# Exploring a nanobody interface with a CobW C-terminal domain

The target is a CobW C-terminal domain-containing protein from Klebsiella pneumoniae, and the sequence used here may represent just one domain of it. The binding site combines the face of a helix with neighbouring strands and loops. The binder is a nanobody, numbered sequentially along its chain rather than by an antibody convention.

Target sequence: MFNTSGFMLEEKVVSATPRFHFVAEKQNDVSSIVVELDYPVDISEVSRVMENLLLSFAEQLMRYKGMLWIDGEPNRLLFQGVQRLYSADWDRPWGDETPHSTLVFIGIQLPEEEIRAAFAGLRR

Starting nanobody: QVQLQESGGGLVQAGGSLRLSCAASGSISDDPVMGWYRQAPGKQREFVAISFGTLRLAAGSVKGRFTISRDNAKNTVYLQMNSLEPEDTAVYYCNVKQGDDSYWGQGTQVTVSA

Here is the predicted structure of the unmutated complex.
Amino acid sequence: MFNTSGFMLEEKVVSATPRFHFVAEKQNDVSSIVVELDYPVDISEVSRVMENLLLSFAEQLMRYKGMLWIDGEPNRLLFQGVQRLYSADWDRPWGDETPHSTLVFIGIQLPEEEIRAAFAGLRR
Amino acid sequence: QVQLQESGGGLVQAGGSLRLSCAASGSISDDPVMGWYRQAPGKQREFVAISFGTLRLAAGSVKGRFTISRDNAKNTVYLQMNSLEPEDTAVYYCNVKQGDDSYWGQGTQVTVSA
């Protein structure tokens, strides 16, 4: 359980440091980002986005997982990964559920705005 | 800037097998997203299989029958198609995505006779 930091963070972003070393008064903070999409996505486009994120931020991403609404597929696509190792497979059909995508990224000093922007471009 | 050469299509009887190949040449990144799509007459193009990083995933409708594989040294992606059925008849297209670019092959016809 890493996250006790909600009340104690006077965490400063140290932009001059070559690596992302944040000097906190105690332990590093872990955060999570949840991205939700209410439209179907093309599998090759979402795959490209994931590869780009892993190339750029793999050392900050500890864990990620999601459920994707893939265009043309009746089943949910579940994916998950730890650092640079990831897998995906088909889960049960949507059936009567309203399809949607939910992606969760867990890590240290995650670039939230950049992650959200990458997935926002998948519409259509 | 990227050229795709598909091969391996043809006519096969139901229950048979084919192996499609797609060789990419030109300015290929180290780890592009590569995959296969198909389009039957009068239907929309549909996803068949995709490969990126360590992931190899086939569409639900062909899972267990079709397998995607990849030779990174040759920038080539393969689709092994087993237990072919007449409804697999389509033009099969190779697709490569890298950065903001998307490249499509010209397609190879697969025809499965009853």

Every structure and binding effect described here is a computational prediction, not a measurement.

At the start, the nanobody's CDR1 and CDR3 loops face the target helix, which runs from Ile43 to Asn52. CDR2 touches the same helix and extends along the target strand from Tyr86 to Trp90, while framework residues meet the target's Asp42, Ile43, Ser44 and Asp89. Each variant is built from and compared with the parent, meaning the best design so far. Mutations are always in the nanobody.

## Val33Pro

Val33, in CDR1, rests against the target's Ser44, Ser47 and Arg48. What Val33Pro produces is tighter predicted binding, and this variant becomes the parent.

Proline sits against the target's Ser47 and Glu51 instead. Elsewhere, the nanobody's Thr54 gains a hydrogen bond to the backbone of target Tyr86, and its Lys97 trades a hydrogen bond to Ser44 for a salt bridge with Glu45. Proline restricts the backbone, so it may steady a loop shape that suits the helix.

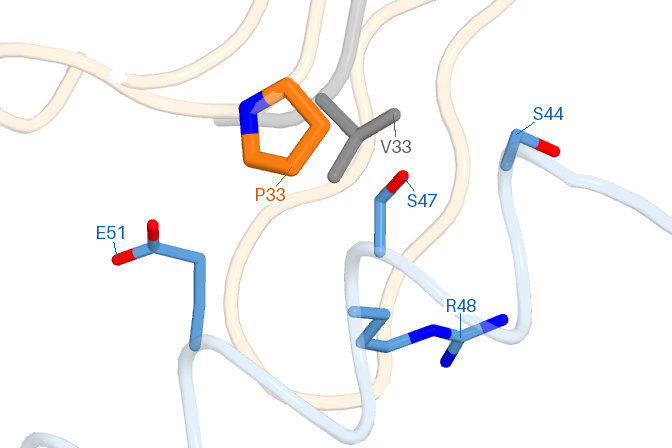
Val33Pro beside target Ser44, Ser47, Arg48 and Glu51, with the old side chain in gray, the new one in orange and target residues in blue. Here and below, any dashes link polar atoms that lie close in one sampled model; the text goes by what most predictions agree on, which may be fewer bonds.

## Gly99Tyr

In the parent, Gly99 of CDR3 only grazes the target's Arg48 and Asn52. Once Gly99Tyr is introduced, the modelled interaction persists essentially unaltered, and the parent stays.

The backbone of Tyr99 hydrogen bonds to both of those residues, and the tyrosine also lies against the target's Leu55. Added contacts need not bring a net gain.

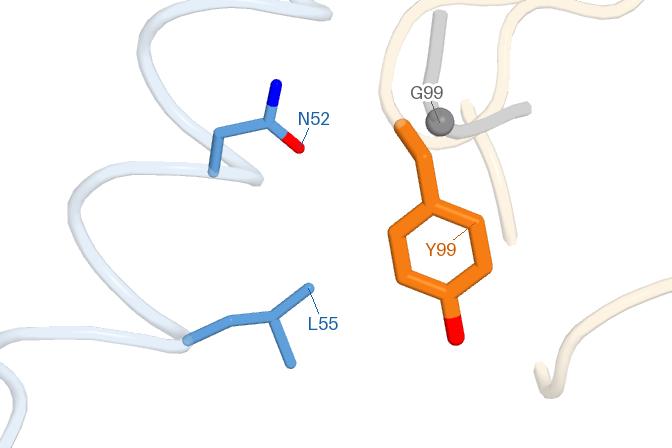
Gly99Tyr with target Asn52 and Leu55.

## Ala58Val

Ala58, in CDR2, hydrogen bonds through its backbone to the target's Trp90. In the Ala58Val variant, the predicted hold on the target is about the same, so alanine is retained.

Valine makes the same bond. A contact made by the main chain probably cares little about a modest increase in side-chain size.

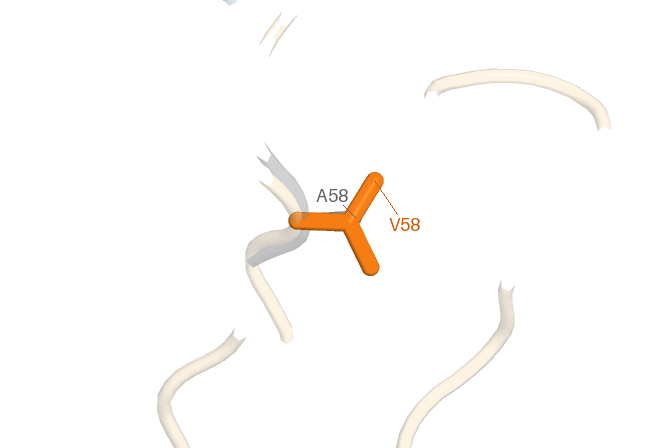
Ala58Val, with no target residue near enough to be drawn.

## Leu57Ala/Asp101Trp

Leu57 of CDR2 nestles against the target's Leu77 and Trp90, while Asp101 of CDR3 just brushes Arg48. What Leu57Ala/Asp101Trp produces is far weaker predicted binding, and the pair is discarded.

The variant cannot be placed reliably on the target. Shortening the leucine plausibly removes a hydrophobic anchor, but the bulky new tryptophan could also be responsible.

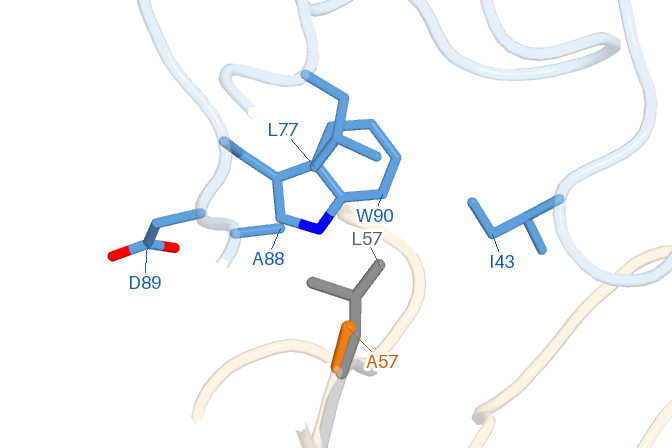
Leu57Ala, overlaid on the parent's pose, with target Ile43, Leu77 and Trp90.

## Lys97Arg

Lys97, in CDR3, lies along the target's Ser44, Glu45 and Arg48 and forms a salt bridge with Glu45. Once Lys97Arg is introduced, the computed interaction weakens, so the parent keeps lysine.

Arginine forms salt bridges with both Asp42 and Glu45 of the target and a hydrogen bond to Ser44, but no longer rests on Arg48. The extra polar contacts do not explain a loss. Perhaps the larger group is awkward to accommodate against the helix.

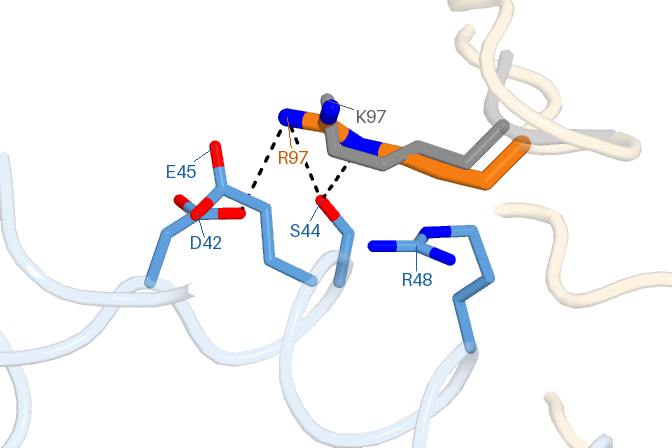
Lys97Arg with target Asp42, Ser44, Glu45 and Arg48.

## Phe52Ile

Phe52, in CDR2, sits between the target's helix and strand, touching Ser47, Glu51 and Tyr86. In the Phe52Ile variant, the predicted hold is far weaker, and the mutation is dropped.

Isoleucine still touches Ser47 and Glu51 and makes a backbone hydrogen bond to Tyr86, but no longer packs against that residue. The nanobody's Pro33 also loses its helix contacts, and Thr54 its hydrogen bond. Hydrophobicity alone seems insufficient: a short, branched side chain apparently cannot replace a broad ring.

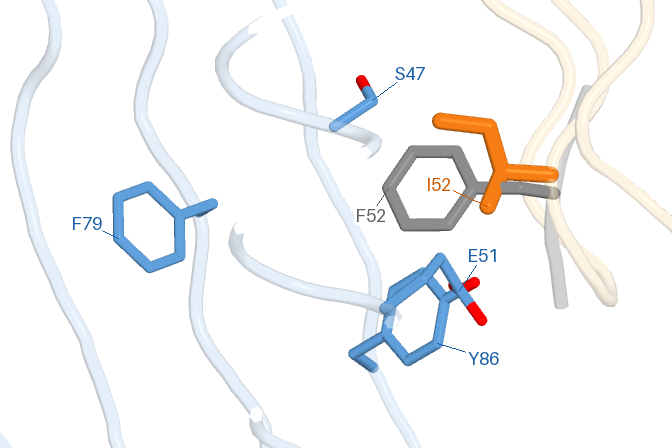
Phe52Ile with target Ser47, Glu51, Phe79 and Tyr86.

## Leu57Asp

This mutation alters only Leu57, the partner of the target's Leu77 and Trp90. What Leu57Asp produces is much weaker predicted binding, and leucine stays.

No dependable bound arrangement emerges. A carboxylate pressed against nonpolar residues would give up water with little in return, which is the likely problem.

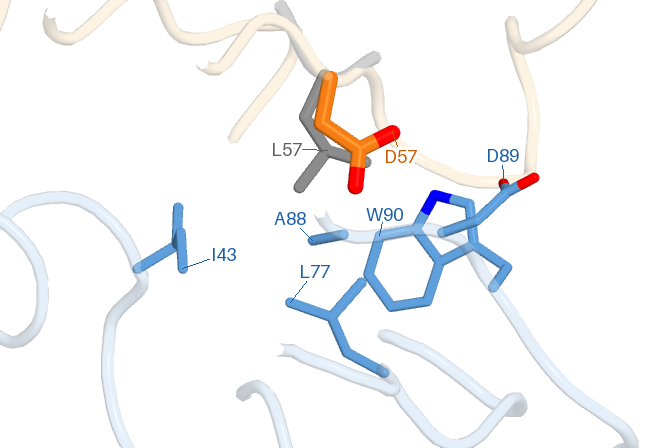
Leu57Asp, overlaid on the parent's pose, with target Ile43, Leu77, Asp89 and Trp90.

## Leu57Tyr

Here an aromatic side chain replaces the leucine lying on the target's Leu77 and Trp90. Once Leu57Tyr is introduced, the modelled interaction weakens sharply, and the parent is kept.

Again the binder's position is uncertain. Since both a small charged residue and a large aromatic one fare badly, this patch probably selects for shape as well as nonpolar character.

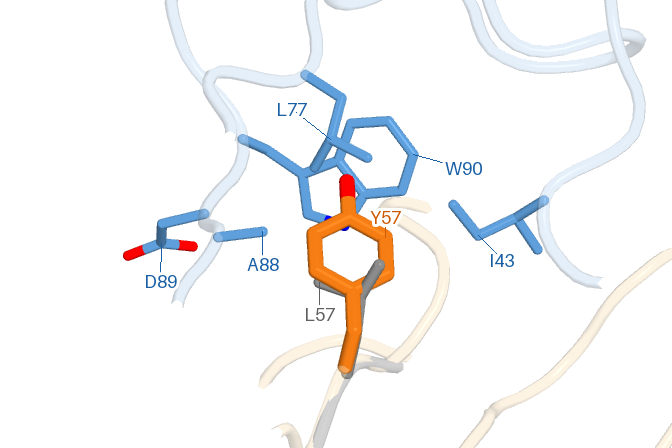
Leu57Tyr, overlaid on the parent's pose, with target Ile43, Leu77, Ala88 and Trp90.

## Leu55Ile

The nanobody's Leu55, in CDR2, covers Ser87 and Ala88 on the target strand. In the Leu55Ile variant, the predicted hold is essentially unchanged, so the parent stands.

Isoleucine keeps both contacts and also reaches the target's Tyr86. This stretch of strand seems to accept either branching pattern in a hydrophobic side chain of this size.

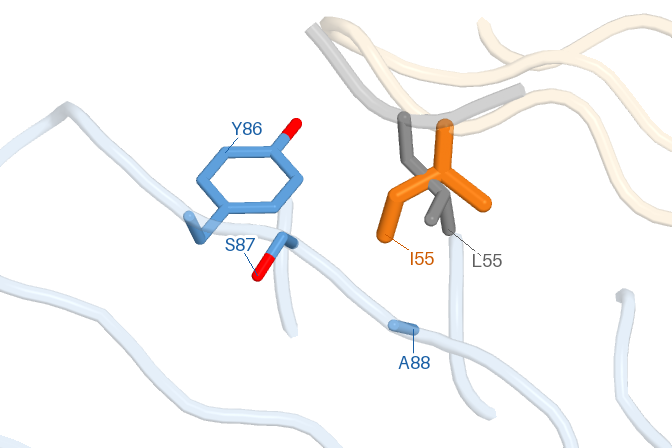
Leu55Ile with target Tyr86, Ser87 and Ala88.

## Phe52Trp/Lys97Leu

Phe52 touches the target's Ser47, Glu51 and Tyr86, while Lys97 lies on Ser44 and Arg48 and pairs with Glu45. What Phe52Trp/Lys97Leu produces is far weaker predicted binding, and the variant is set aside.

There is no trustworthy complex to inspect. Leucine cannot form the salt bridge and would put nonpolar bulk beside polar residues, while tryptophan needs more room than phenylalanine. This variant cannot tell us which matters.

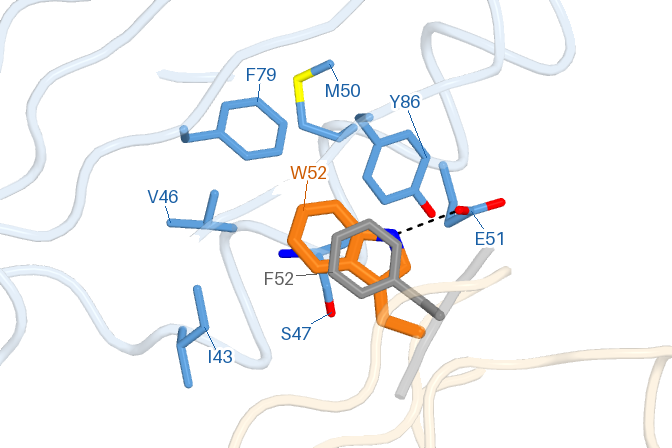
Phe52Trp with target Val46, Ser47, Met50, Glu51, Phe79 and Tyr86.

## Phe52Gln

Glutamine replaces the ring that rests on the target's Ser47, Glu51 and Tyr86. Once Phe52Gln is introduced, the predicted interaction weakens, and phenylalanine remains.

Gln52 touches and hydrogen bonds to both Ser47 and Tyr86. The nanobody's Lys97 regains its bond to target Ser44, but contact with Glu51 is lost at both positions 52 and 33. The new hydrogen bonds apparently do not repay the loss of aromatic surface.

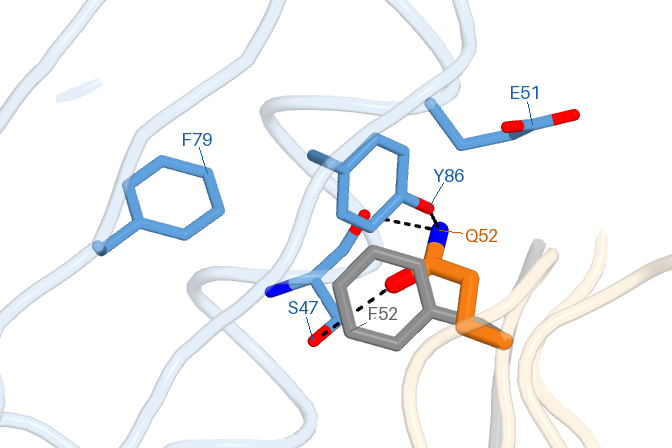
Phe52Gln with target Ser47, Glu51, Phe79 and Tyr86.

## Leu57Phe/Asp101Glu

Leu57 contacts the target's Leu77 and Trp90, and Asp101 sits at the fringe of Arg48. In the Leu57Phe/Asp101Glu variant, the computed hold is much weaker, and neither mutation is kept.

The binding geometry cannot be established with confidence. Phenylalanine is the likelier cause, given the result with tyrosine and the mildness of exchanging aspartate for glutamate, but the two effects are not separated.

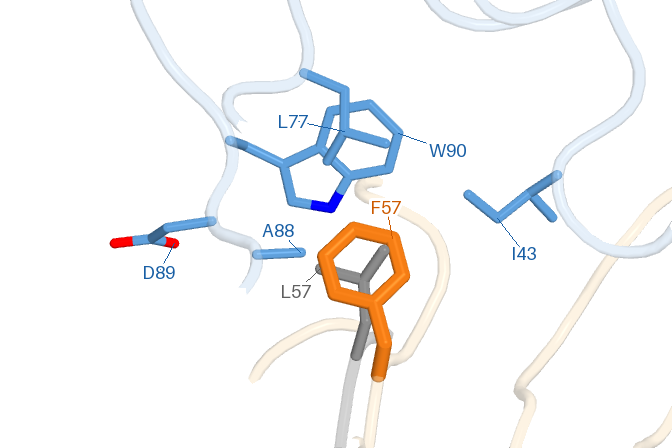
Leu57Phe with target Ile43, Leu77, Ala88 and Trp90.

## Leu55Arg

This mutation gives a positive charge to the nanobody position covering the target's Ser87 and Ala88. What Leu55Arg produces is far weaker predicted binding, so the parent is unchanged.

The variant finds no convincing placement. Because isoleucine is tolerated, the position probably needs a compact nonpolar side chain, and a long, strongly hydrated one suits it poorly.

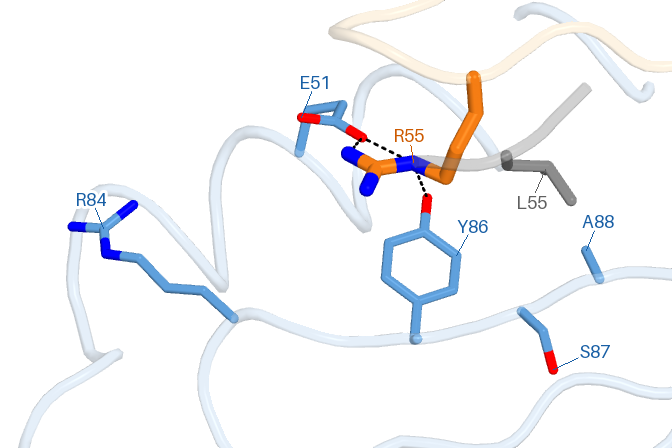
Leu55Arg with target Glu51, Arg84, Tyr86, Ser87 and Ala88.

## Phe52Asn

A short amide replaces the phenylalanine touching the target's Ser47, Glu51 and Tyr86. Once Phe52Asn is introduced, the modelled interaction weakens, and the mutation is not adopted.

Asparagine makes a hydrogen bond to Tyr86 but none of the ring's packing, and the nanobody's Thr54 loses its bond to the Tyr86 backbone. This again suggests a space that needs filling, although the contacts do not explain why both amides cost less than isoleucine.

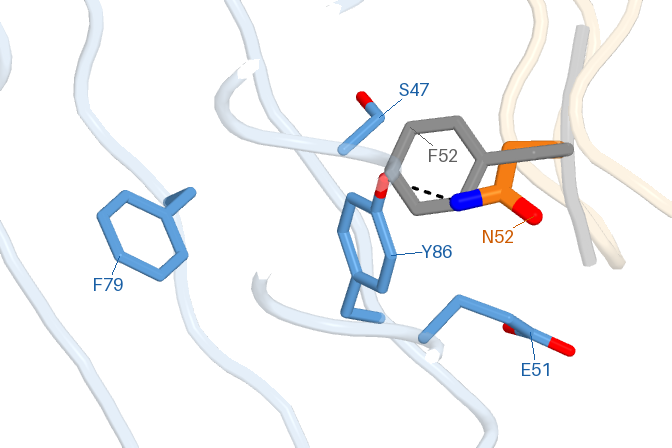
Phe52Asn with target Ser47, Glu51, Phe79 and Tyr86.

## Gly99Arg

Gly99 makes only glancing contact with the target's Arg48 and Asn52. In the Gly99Arg variant, the predicted hold is stronger, and this becomes the new parent, carrying Pro33 and Arg99.

Arg99 forms a backbone hydrogen bond to Asn52. Tyrosine makes that bond too without any benefit, so the contacts do not account for the gain. An effect on loop shape or longer-range electrostatics is possible.

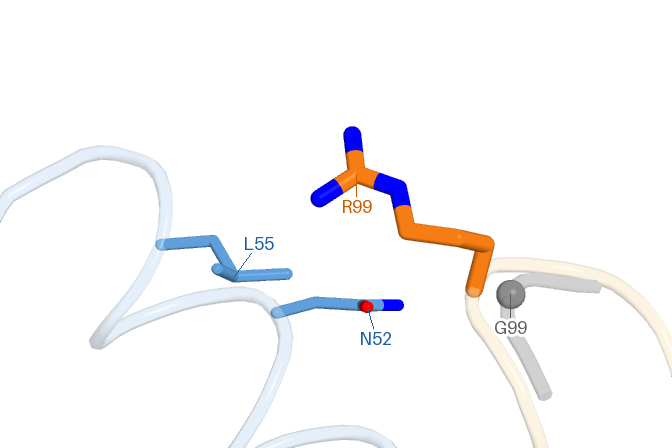
Gly99Arg with target Asn52 and Leu55.

## Phe52Trp/Lys97Ala

In this parent, Phe52 touches the target's Ser47, Met50, Glu51 and Tyr86. Lys97 still lies along Ser44, Glu45 and Arg48, with its salt bridge to Glu45. What Phe52Trp/Lys97Ala produces is tighter predicted binding, and both mutations are carried forward.

Trp52 keeps the phenylalanine's contacts, extends to the target's Val46 and Phe79, and hydrogen bonds to Glu51. Ala97 touches only Arg48. Around the target's Ser44, the nanobody's Asn95 gains a hydrogen bond, Tyr37 shifts its bond to the serine's backbone, and Ile50 loses contact.

The indole plausibly fills the space between helix and strand more completely, while alanine may let the helix settle closer. Neither mutation is tested alone, so the credit belongs to the pair. Comparison with Phe52Trp/Lys97Leu hints that size at position 97 matters, but that variant also lacks Arg99.

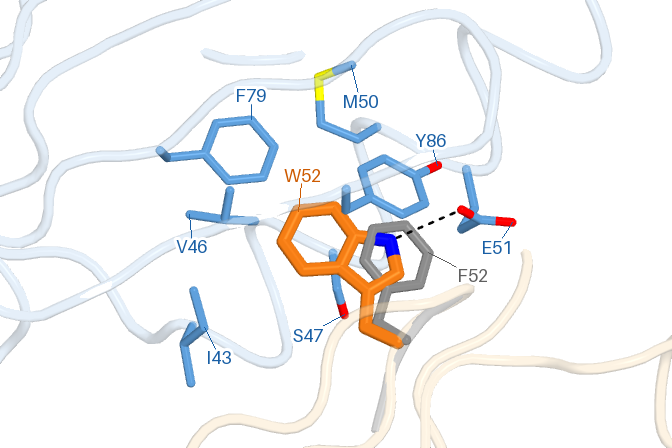
Phe52Trp with target Ile43, Val46, Ser47, Met50, Glu51, Phe79 and Tyr86.

## The resulting design

The best design overall is Val33Pro/Phe52Trp/Lys97Ala/Gly99Arg. It is predicted to bind far better than the starting nanobody, and its interface is modelled with confidence.

Final sequence: QVQLQESGGGLVQAGGSLRLSCAASGSISDDPPMGWYRQAPGKQREFVAISWGTLRLAAGSVKGRFTISRDNAKNTVYLQMNSLEPEDTAVYYCNVAQRDDSYWGQGTQVTVSA

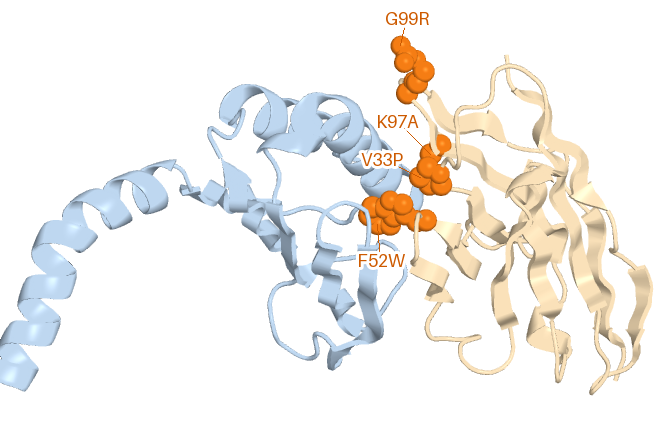
The whole final complex, with the target in pale blue, the nanobody in pale orange and side chains that differ from the start as orange spheres.

## What this target wants from a binder

The predictions favor well-fitted nonpolar side chains in CDR2. Position 52 prefers an aromatic ring between the target's helix and Tyr86: phenylalanine, or tryptophan when accompanied by Ala97. Position 57 prefers leucine against the target's Leu77 and Trp90, and position 55 takes leucine or isoleucine over the strand. Position 58 contributes through its backbone and accepts alanine or valine.

Along the helix, the predictions favor proline at 33, arginine at 99 and, alongside Trp52, alanine at 97, even at the cost of a salt bridge. The framework supports these loops, with Tyr37 on the target's Asp42 and Ser44, Phe47 on Ile43, and Lys63 paired with Asp89, although these positions are never varied.

The predictions argue against isoleucine or amides at 52, arginine at 55 or 97, and a charged or aromatic residue at 57. On this surface, a good fit appears to matter more than additional hydrogen bonds or salt bridges.